# Shaping a minibinder against a gamma-glutamylcyclotransferase family protein

The target was a gamma-glutamylcyclotransferase family protein from *Galendromus occidentalis*.

Target sequence: MVIPAALGIYYQNISMPKVFFYGTLKRGEPNEHVLRNPGLGLVSFIAEAKTVQKFPLTIASEFNLPYLLLKPGQGNRIHGEIFEVENLSILDEFESCPRYYTRVEELVELENGELINVWLYALEGFKLELLERPLLSSYSSSGTHGLAYRRGAGQNPQHRYQVMKSEDDGVDDCLRGPPR

Starting binder: MKNLTKEEKYKEVAKKVNEVIKKYNIKVDEGFDEILKKQSPILFAMVMDALKIEDDKLYKKVEDEIYNIFKEYGV

Backbone model:
């Protein structure tokens, strides 16, 4: 039996990007509206999960934003949420990827133990002193960490200099864009 | 659905977004007018990021109204 049309539909559904969010874009977090942005296309919540690999997750900058630092093997396994996002390139634009955030593929573990590959956004060029800050396994803007999220980062990209190594060399365009 | 060009759709969205800003007396970040002139695939997110709303219930109400504007024009 030949099922070219059914196979095409099946193939498209299987290949939809899955993205892991650990910060302010999660359901009930301050920037969840970003995932409603029509330019992203179809967006749907899949599951809660945690990373297989350990990463440093910390709250930093004057806006108290969560940052996952691309230093695998340090910190904690990170709790987050998996979404399907149709237009990954538009999400990259929102995250100022690749110049600000780096998008990497990682294994995550679902509550039932299933492992799946997902995309996540992490900060690669970060200031090393961020590793000296408290490291989290899970972020909530309403958590007891005492670092309440502050809105307003979207019009003040200067906060990105507080977390990135480069302070003056040709970073203007990559550091402009909406906050995570 | 209206027979509008893409540019006309963004102009109508900007007009209606400004009506919401006025309706709720919302304070906005500096440069908000320039944001509204952009024809960006992330415009909805950019607009919401530029609103200075501290009350979570008001924020969600405004988010829904603005989302519906974007949905109406398909942008």
């Amino acid at each position: 039996m030949v099922i070219p049309a059914a196979l095409g539909i099946y193939y498209q559904n299987i290949s939809m990007p899955k993205v892991f969010f650990y910060g302010t874009l999660k359901r009930g977090e301050p920037n969840e509206h970003v995932l409603r942005n029509p330019g992203l296309g179809l967006v749907s919540f899949i599951a809660e999960a945690k990373t297989v690999q350990k990463f440093p997750l910390t709250i930093a900058s004057e806006f108290n934003l969560p940052y996952l630092l691309l230093k695998p093997g340090q910190g904690n396994r990170i709790h987050g949420e998996i979404f399907e996002v149709e237009n990954l390139s538009i999400l990259d634009e929102f995250e100022s990827c690749p110049r600000y955030y780096t998008r990497v593929e990682e294994l995550v573990e679902l509550e039932n133990g299933e492992l799946i590959n997902v995309w996540l956004y992490a900060l690669e060029g970060f200031k090393l002193e961020l590793l000296e800050r408290p490291l989290l396994s899970s972020y909530s803007s309403s958590g007891t960490h005492g670092l309440a999220y502050r809105r307003g980062a979207g019009q003040n990209p200067q906060h990105r200099y507080q977390v990135m190594k480069s302070e003056d060399d040709g970073v203007d365009d990559c550091l402009r864009g909406p906050p995570r | 659905m209206k027979n509008l060009t893409k540019e006309e759709k963004y102009k109508e969205v900007a007009k209606k977004v400004n009506e919401v800003i006025k309706k709720y007396n919302i304070k906005v970040d500096e440069g908000f007018d320039e944001i509204l002139k952009k024809q960006s695939p992330i415009l909805f997110a950019m607009v919401m990021d530029a609103l200075k709303i501290e009350d979570d219930k008001l924020y969600k109400k405004v988010e829904d109204e603005i989302y519906n504007i974007f949905k109406e024009y398909g942008v």

Every structure and binding outcome here is a prediction from a modeled complex, and none was measured.

## Around the target's Gln155 and Arg36

We began with D29Y, which was predicted to strengthen binding. Asp29, in a binder loop, had rested against the target's Gln155. Tyrosine kept that contact and also reached the target's Gly152, so its broad ring may have covered this patch better than a short, charged side chain. Elsewhere, the binder's Tyr59 gained a hydrogen bond to the target's Arg151. This design became the baseline.

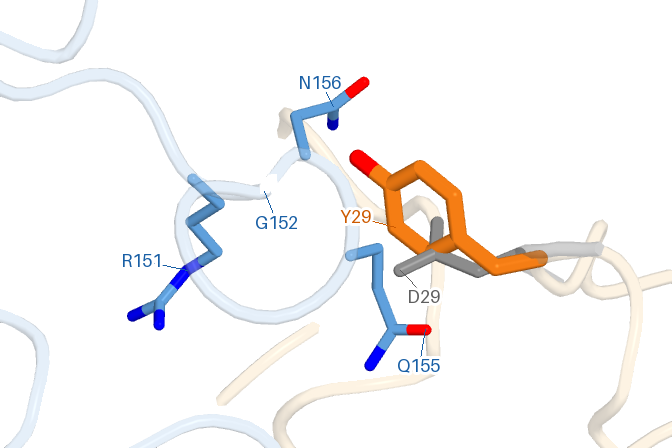
D29Y beside the target's Arg151, Gly152 and Gln155, with the old side chain in gray, the new one in orange and target residues in blue. These views use one predicted model apiece and draw its polar contacts as dashes; the text follows the consensus of the predictions, so the two can differ.

Trial 2, E63S, was predicted to be neutral. Glu63, on the binder's fourth helix, had leaned on the target's His33 and formed a salt bridge with its Arg36. Serine gave up the bridge and only grazed His33. That ion pair was apparently dispensable, perhaps because the binder's Asp64 also paired with Arg36. The baseline kept its glutamate.

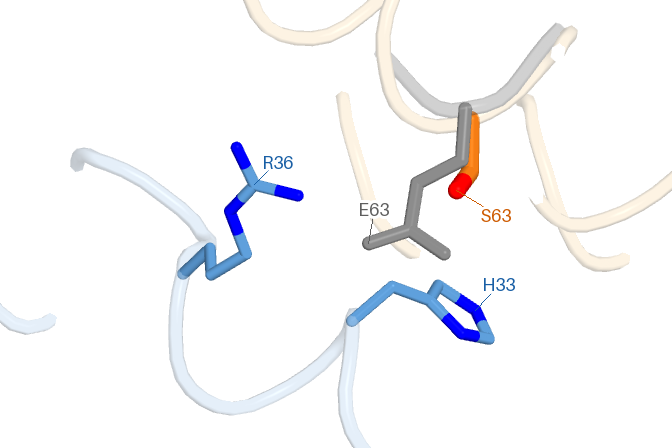
E63S with the target's His33 and Arg36.

## The surface around the target's His33, Asn37 and Phe94

With I42F/M46R/E63Q in trial 3, predicted affinity fell sharply. In the loop before the binder's third helix, Phe42 touched the target's Ile90 and Phe94, where isoleucine had touched Glu93 and Phe94. On that helix, Arg46 lay against the target's Phe94 and hydrogen-bonded to the backbone of Pro179, which methionine had only brushed. The binder's Gln63 traded the Arg36 salt bridge for a hydrogen bond. These plausible contacts did not explain the loss, and no single replacement could be blamed.

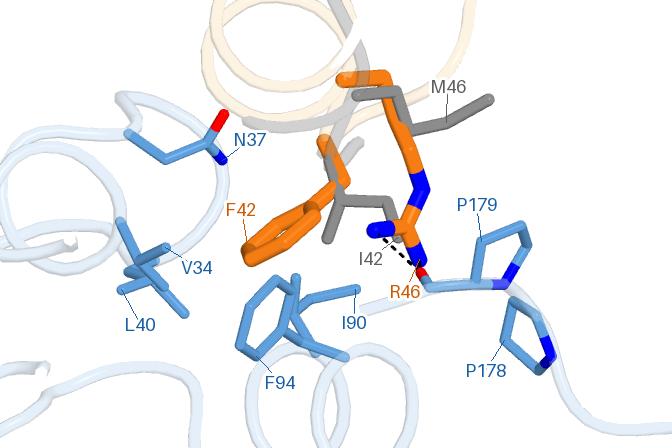
I42F and M46R near the target's Ile90, Phe94 and Pro179.

Trial 4, F44E/M48P/Y59W, was far less likely to bind, by the model. The variant could not be placed reliably, so we had only the old contacts to reason from. The binder's Phe44 had spread across the target's His33, Arg36, Asn37 and Pro38, while Met48 and Tyr59 both met His33. Glutamate would strip away an aromatic surface, proline could distort the third helix, and tryptophan would need extra room. Any of these might have mattered.

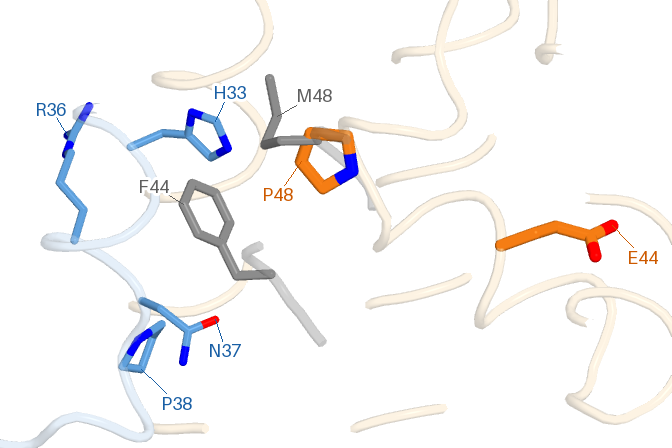
F44E and M48P laid onto the earlier design's pose, with the target's His33, Arg36, Asn37 and Pro38.

A50H came next and was predicted to be strongly deleterious. Ala50, on the binder's third helix, had made only glancing contact with the target's Gln155, and the histidine variant had no dependable binding arrangement. One reading is that this position had little room, whether toward the target or within the binder itself.

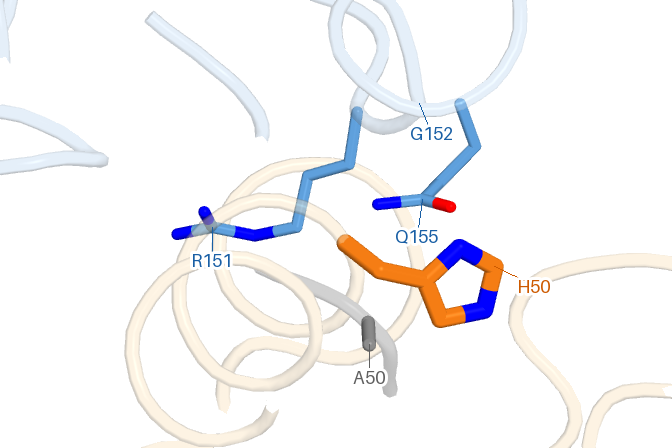
A50H laid onto the earlier design's pose, near the target's Arg151, Gly152 and Gln155.

In trial 6, F44Y/A45V/Y67I was expected to be a much weaker binder. Tyr44 touched the same target residues as phenylalanine, Val45 added the target's Val34, and Ile67 reached Pro38 as well as Arg36. But the binder's backbone at positions 44 and 45 no longer hydrogen-bonded to the target's Asn37, and its Lys60 lost a salt bridge to Glu32. The new side chains may have nudged the helix out of position, at the expense of bonds that depend on precise geometry.

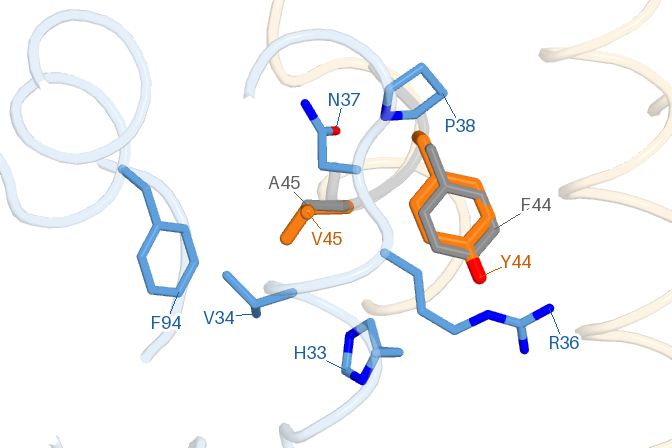
F44Y and A45V with the target's His33, Val34, Asn37 and Phe94.

## The binder's loops and fourth helix

Trial 7 combined I53M/K60L/E63L and was predicted to weaken binding greatly. The model settled on no trustworthy complex. The binder's Ile53, in a loop, had only skimmed the target's Arg151, while Lys60 and Glu63 had formed salt bridges with the target's Glu32 and Arg36. Leucines could supply neither bridge. Since Glu63 had already proved expendable, the trouble may have been greasy side chains facing a charged surface, or the changes at 53 and 60.

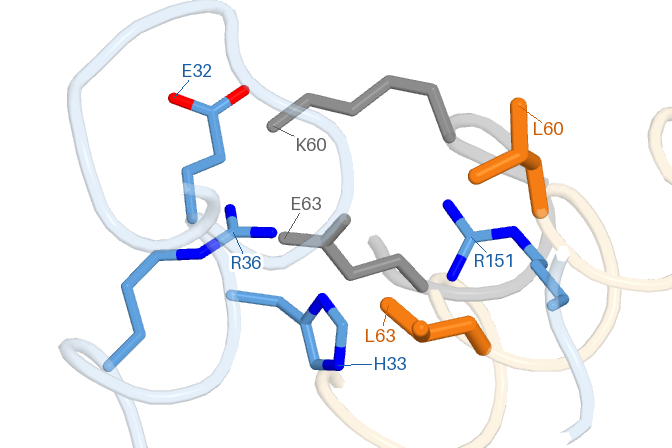
K60L and E63L facing the target's Glu32, His33 and Arg36.

Predicted affinity also dropped steeply for K38R/S40R/E63M in trial 8, again leaving the binder's placement uncertain. Its loop residues Lys38 and Ser40 had contributed little, with just a faint contact from Ser40 to the target's Glu93. Arginine at 40 added bulk and charge to the loop, and methionine at 63 put a nonpolar group where glutamate had met the target's Arg36. We could not separate these effects.

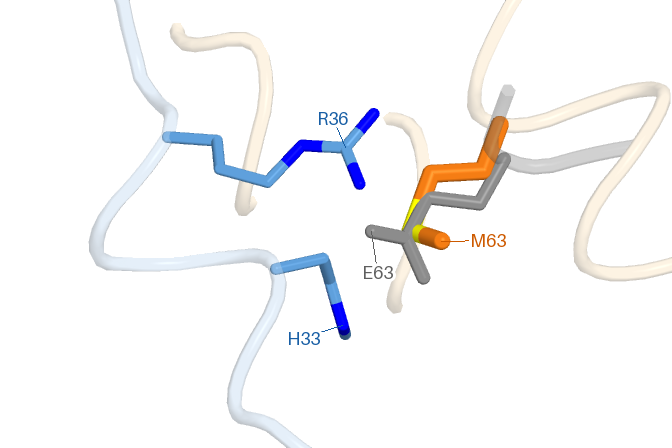
E63M with the target's His33 and Arg36.

Trial 9, I42L, gave a design expected to be a stronger binder. Leucine retained isoleucine's contacts with the target's Glu93 and Phe94 and added Ile90. Next door, the binder's Pro41 gained a backbone-to-backbone hydrogen bond with the target's Gly39. These side chains are the same size, but leucine branches farther from the backbone, which may have let the loop sit more snugly on this largely hydrophobic patch. Leu42 joined Tyr29 in the baseline.

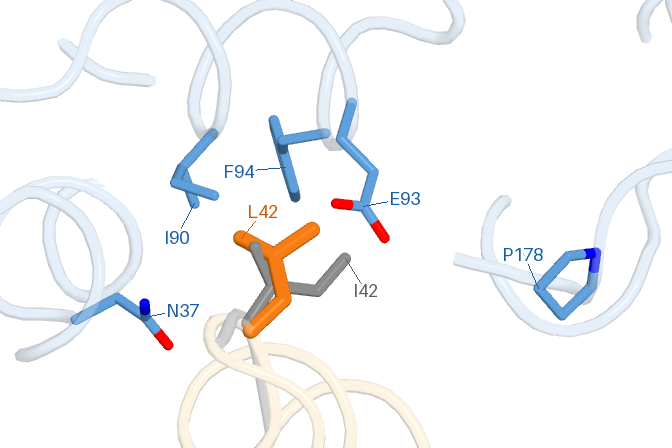
I42L among the target's Ile90, Glu93 and Phe94.

## The binder's second and third helices

Trial 10 made the same exchange at another site, I35L, and was predicted to weaken binding severely. Ile35, on the binder's second helix, had scarcely reached the target's Gln155, and the variant yielded no reliable complex. So slight a contact did not explain the result. Isoleucine's shape may have mattered more for the binder's own fold.

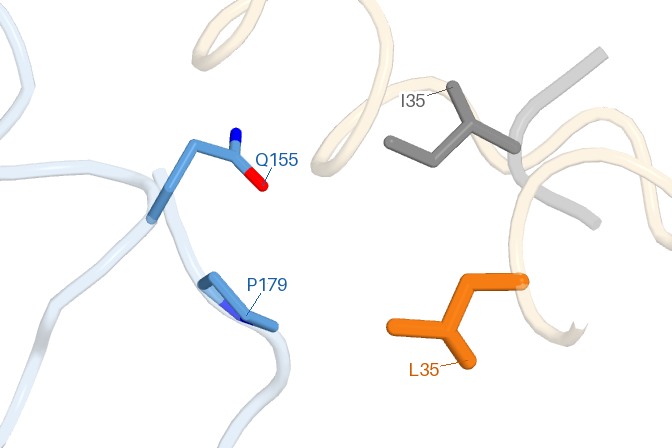
I35L laid onto the earlier design's pose, with the target's Gln155 and Pro179.

A50T, in trial 11, was much less likely to bind, by the model. Threonine brushed the target's Gln155 just as alanine had, although the binder's Tyr59 slipped off the target's His33. The contacts offered little to account for so large a loss. With both histidine and threonine faring badly, the simplest inference was that position 50 favored a small side chain well suited to a helix.

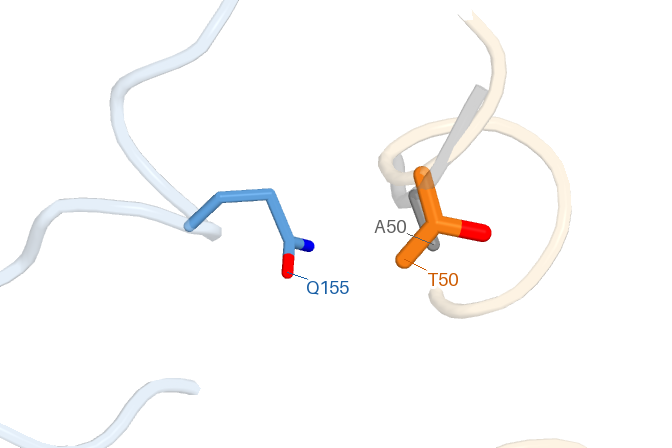
A50T beside the target's Gln155.

For trial 12, L42F/A45P/E63L, the prediction was strongly deleterious, and no credible arrangement emerged. The binder's Ala45 had hydrogen-bonded through its backbone to the target's Asn37. Proline has no backbone NH to donate, which made it a natural suspect. However, the variant also enlarged the residue facing the target's Ile90 and Phe94 and put leucine opposite Arg36, so the cause stayed open.

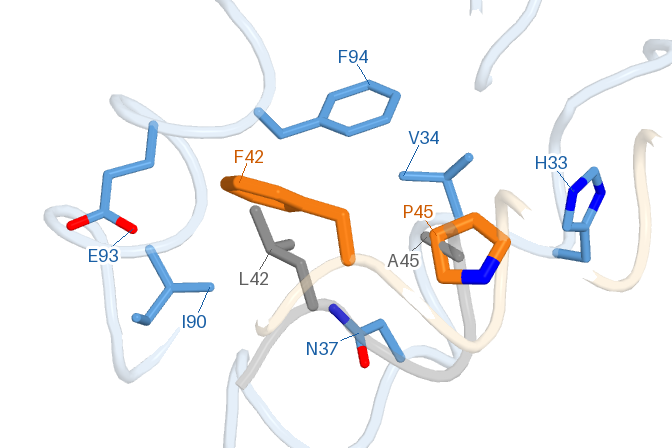
L42F and A45P near the target's Asn37, Ile90 and Phe94.

## Between the target's His33 and Arg151

Y59N left predicted affinity about the same in trial 13. Tyr59, on the binder's fourth helix, had lain against the target's His33 and Arg151 and hydrogen-bonded to the latter. Asparagine made no lasting contact, and the binder's Lys60 lost its bridge to the target's Glu32. Those interactions evidently were not essential to the prediction. The baseline remained unchanged.

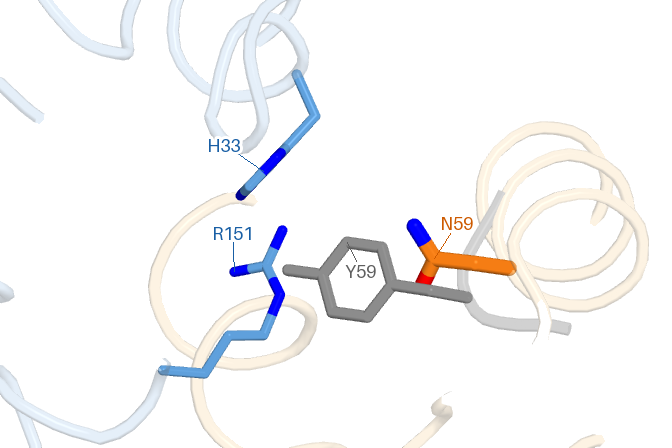
Y59N with the target's His33 and Arg151.

Trial 14, D49E, was expected to be a far weaker binder. Asp49, on the binder's third helix, had hydrogen-bonded to the target's His33 and made a backbone hydrogen bond with Gln155. Glutamate lost both and lay instead against Pro179 and Arg180 at the end of the target chain. The charge was identical, so the extra carbon probably carried the acid beyond the site that aspartate had fitted.

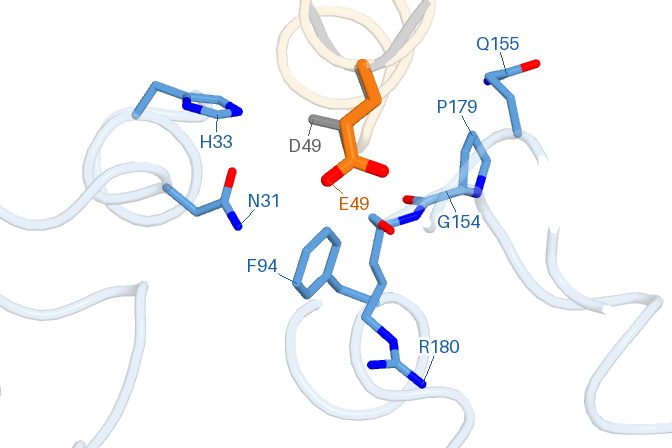
D49E with the target's His33, Gln155, Pro179 and Arg180.

In trial 15, E7K/Y59F/E63S was predicted to be beneficial. Position 7, on the binder's first helix, had no steady contact with the target before or after. Phe59 stayed against the target's His33 and Arg151 without tyrosine's hydrogen bond, and Ser63 again gave up the Arg36 bridge. Meanwhile the binder's Asp49 exchanged its hydrogen bond to the target's His33 for one to Gln155, and Phe70 came onto the target's Pro38. A small resettling of the interface may have helped. E63S alone had been neutral on an earlier baseline, and no single replacement could take the credit. All three were carried forward.

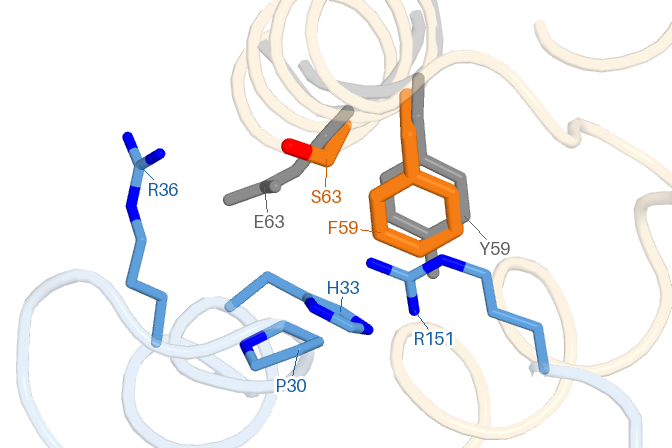
Y59F and E63S with the target's His33, Arg36 and Arg151.

## The loop facing the target's Gly39 and Ile90

Y29Q/P41E/I53N, in trial 16, brought a large fall in predicted affinity, with the binder's position left unresolved. Its Pro41 had touched the target's Ile90 and made backbone hydrogen bonds with Asn37 and Gly39. Glutamate would loosen that loop and bring a negative charge near the target's Glu93. The variant also removed the Tyr29 ring from the target's Gln155 and made position 53 polar, and either could have contributed.

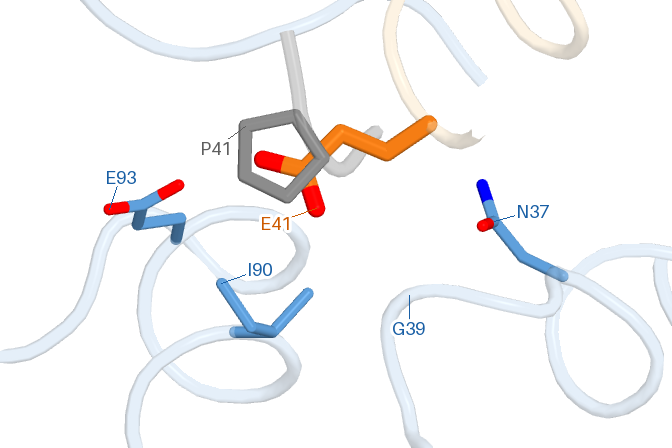
P41E near the target's Asn37, Gly39, Ile90 and Glu93.

Trial 17 tested L42F alone, and it was predicted to weaken binding. Phenylalanine kept the target's Ile90 and Phe94, left Glu93, and reached Val34, Asn37 and Leu40. Farther away, the binder's Phe70 lost the target's Pro38. The larger ring may have shifted the binder as it made room for itself, so touching more of the target did not mean fitting it better. Leucine stayed.

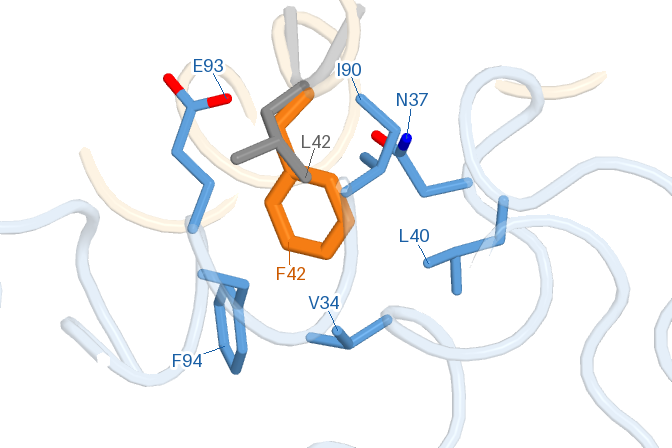
L42F among the target's Val34, Asn37, Leu40, Ile90 and Phe94.

## What this target wants from a binder

The best design came from trial 15 and carried E7K/D29Y/I42L/Y59F/E63S. Its interface was modeled with confidence, and it was expected to be a much stronger binder than the starting design.

Final binder: MKNLTKKEKYKEVAKKVNEVIKKYNIKVYEGFDEILKKQSPLLFAMVMDALKIEDDKLFKKVSDEIYNIFKEYGV

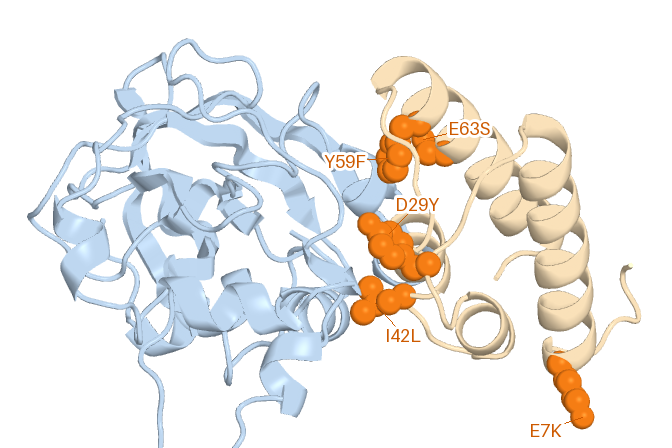
The whole final complex, with the target in pale blue, the binder in pale orange and side chains that differ from the start as orange spheres.

The predictions favored a binder whose backbone at Pro41, Phe44 and Ala45 could hydrogen-bond to the target's Asn37, with Pro41 also bonding to Gly39. Around these sat nonpolar side chains: the binder's Phe44 and Met48 on the target's His33, and Leu42 on Ile90 and Phe94. At 42, leucine was preferred to both isoleucine and phenylalanine. Positions 41, 44, 45 and 48 were changed only in combinations, so their individual needs remained less certain.

Near the target's Gln155, the model favored tyrosine over aspartate at binder position 29, a short acid at 49, alanine at 50 and isoleucine at 35. Along the fourth helix, the binder's Asp64 and Tyr67 met the target's Arg36, and Phe70 met Pro38. Positions 59 and 63 were more forgiving, with phenylalanine and serine serving in the best design.

The predictions argued against extra bulk at binder positions 42 and 50, a longer acid at 49 and leucine at 35. More tentatively, they disfavored proline at 45 or 48 and greasy side chains at 63, opposite the target's Arg36.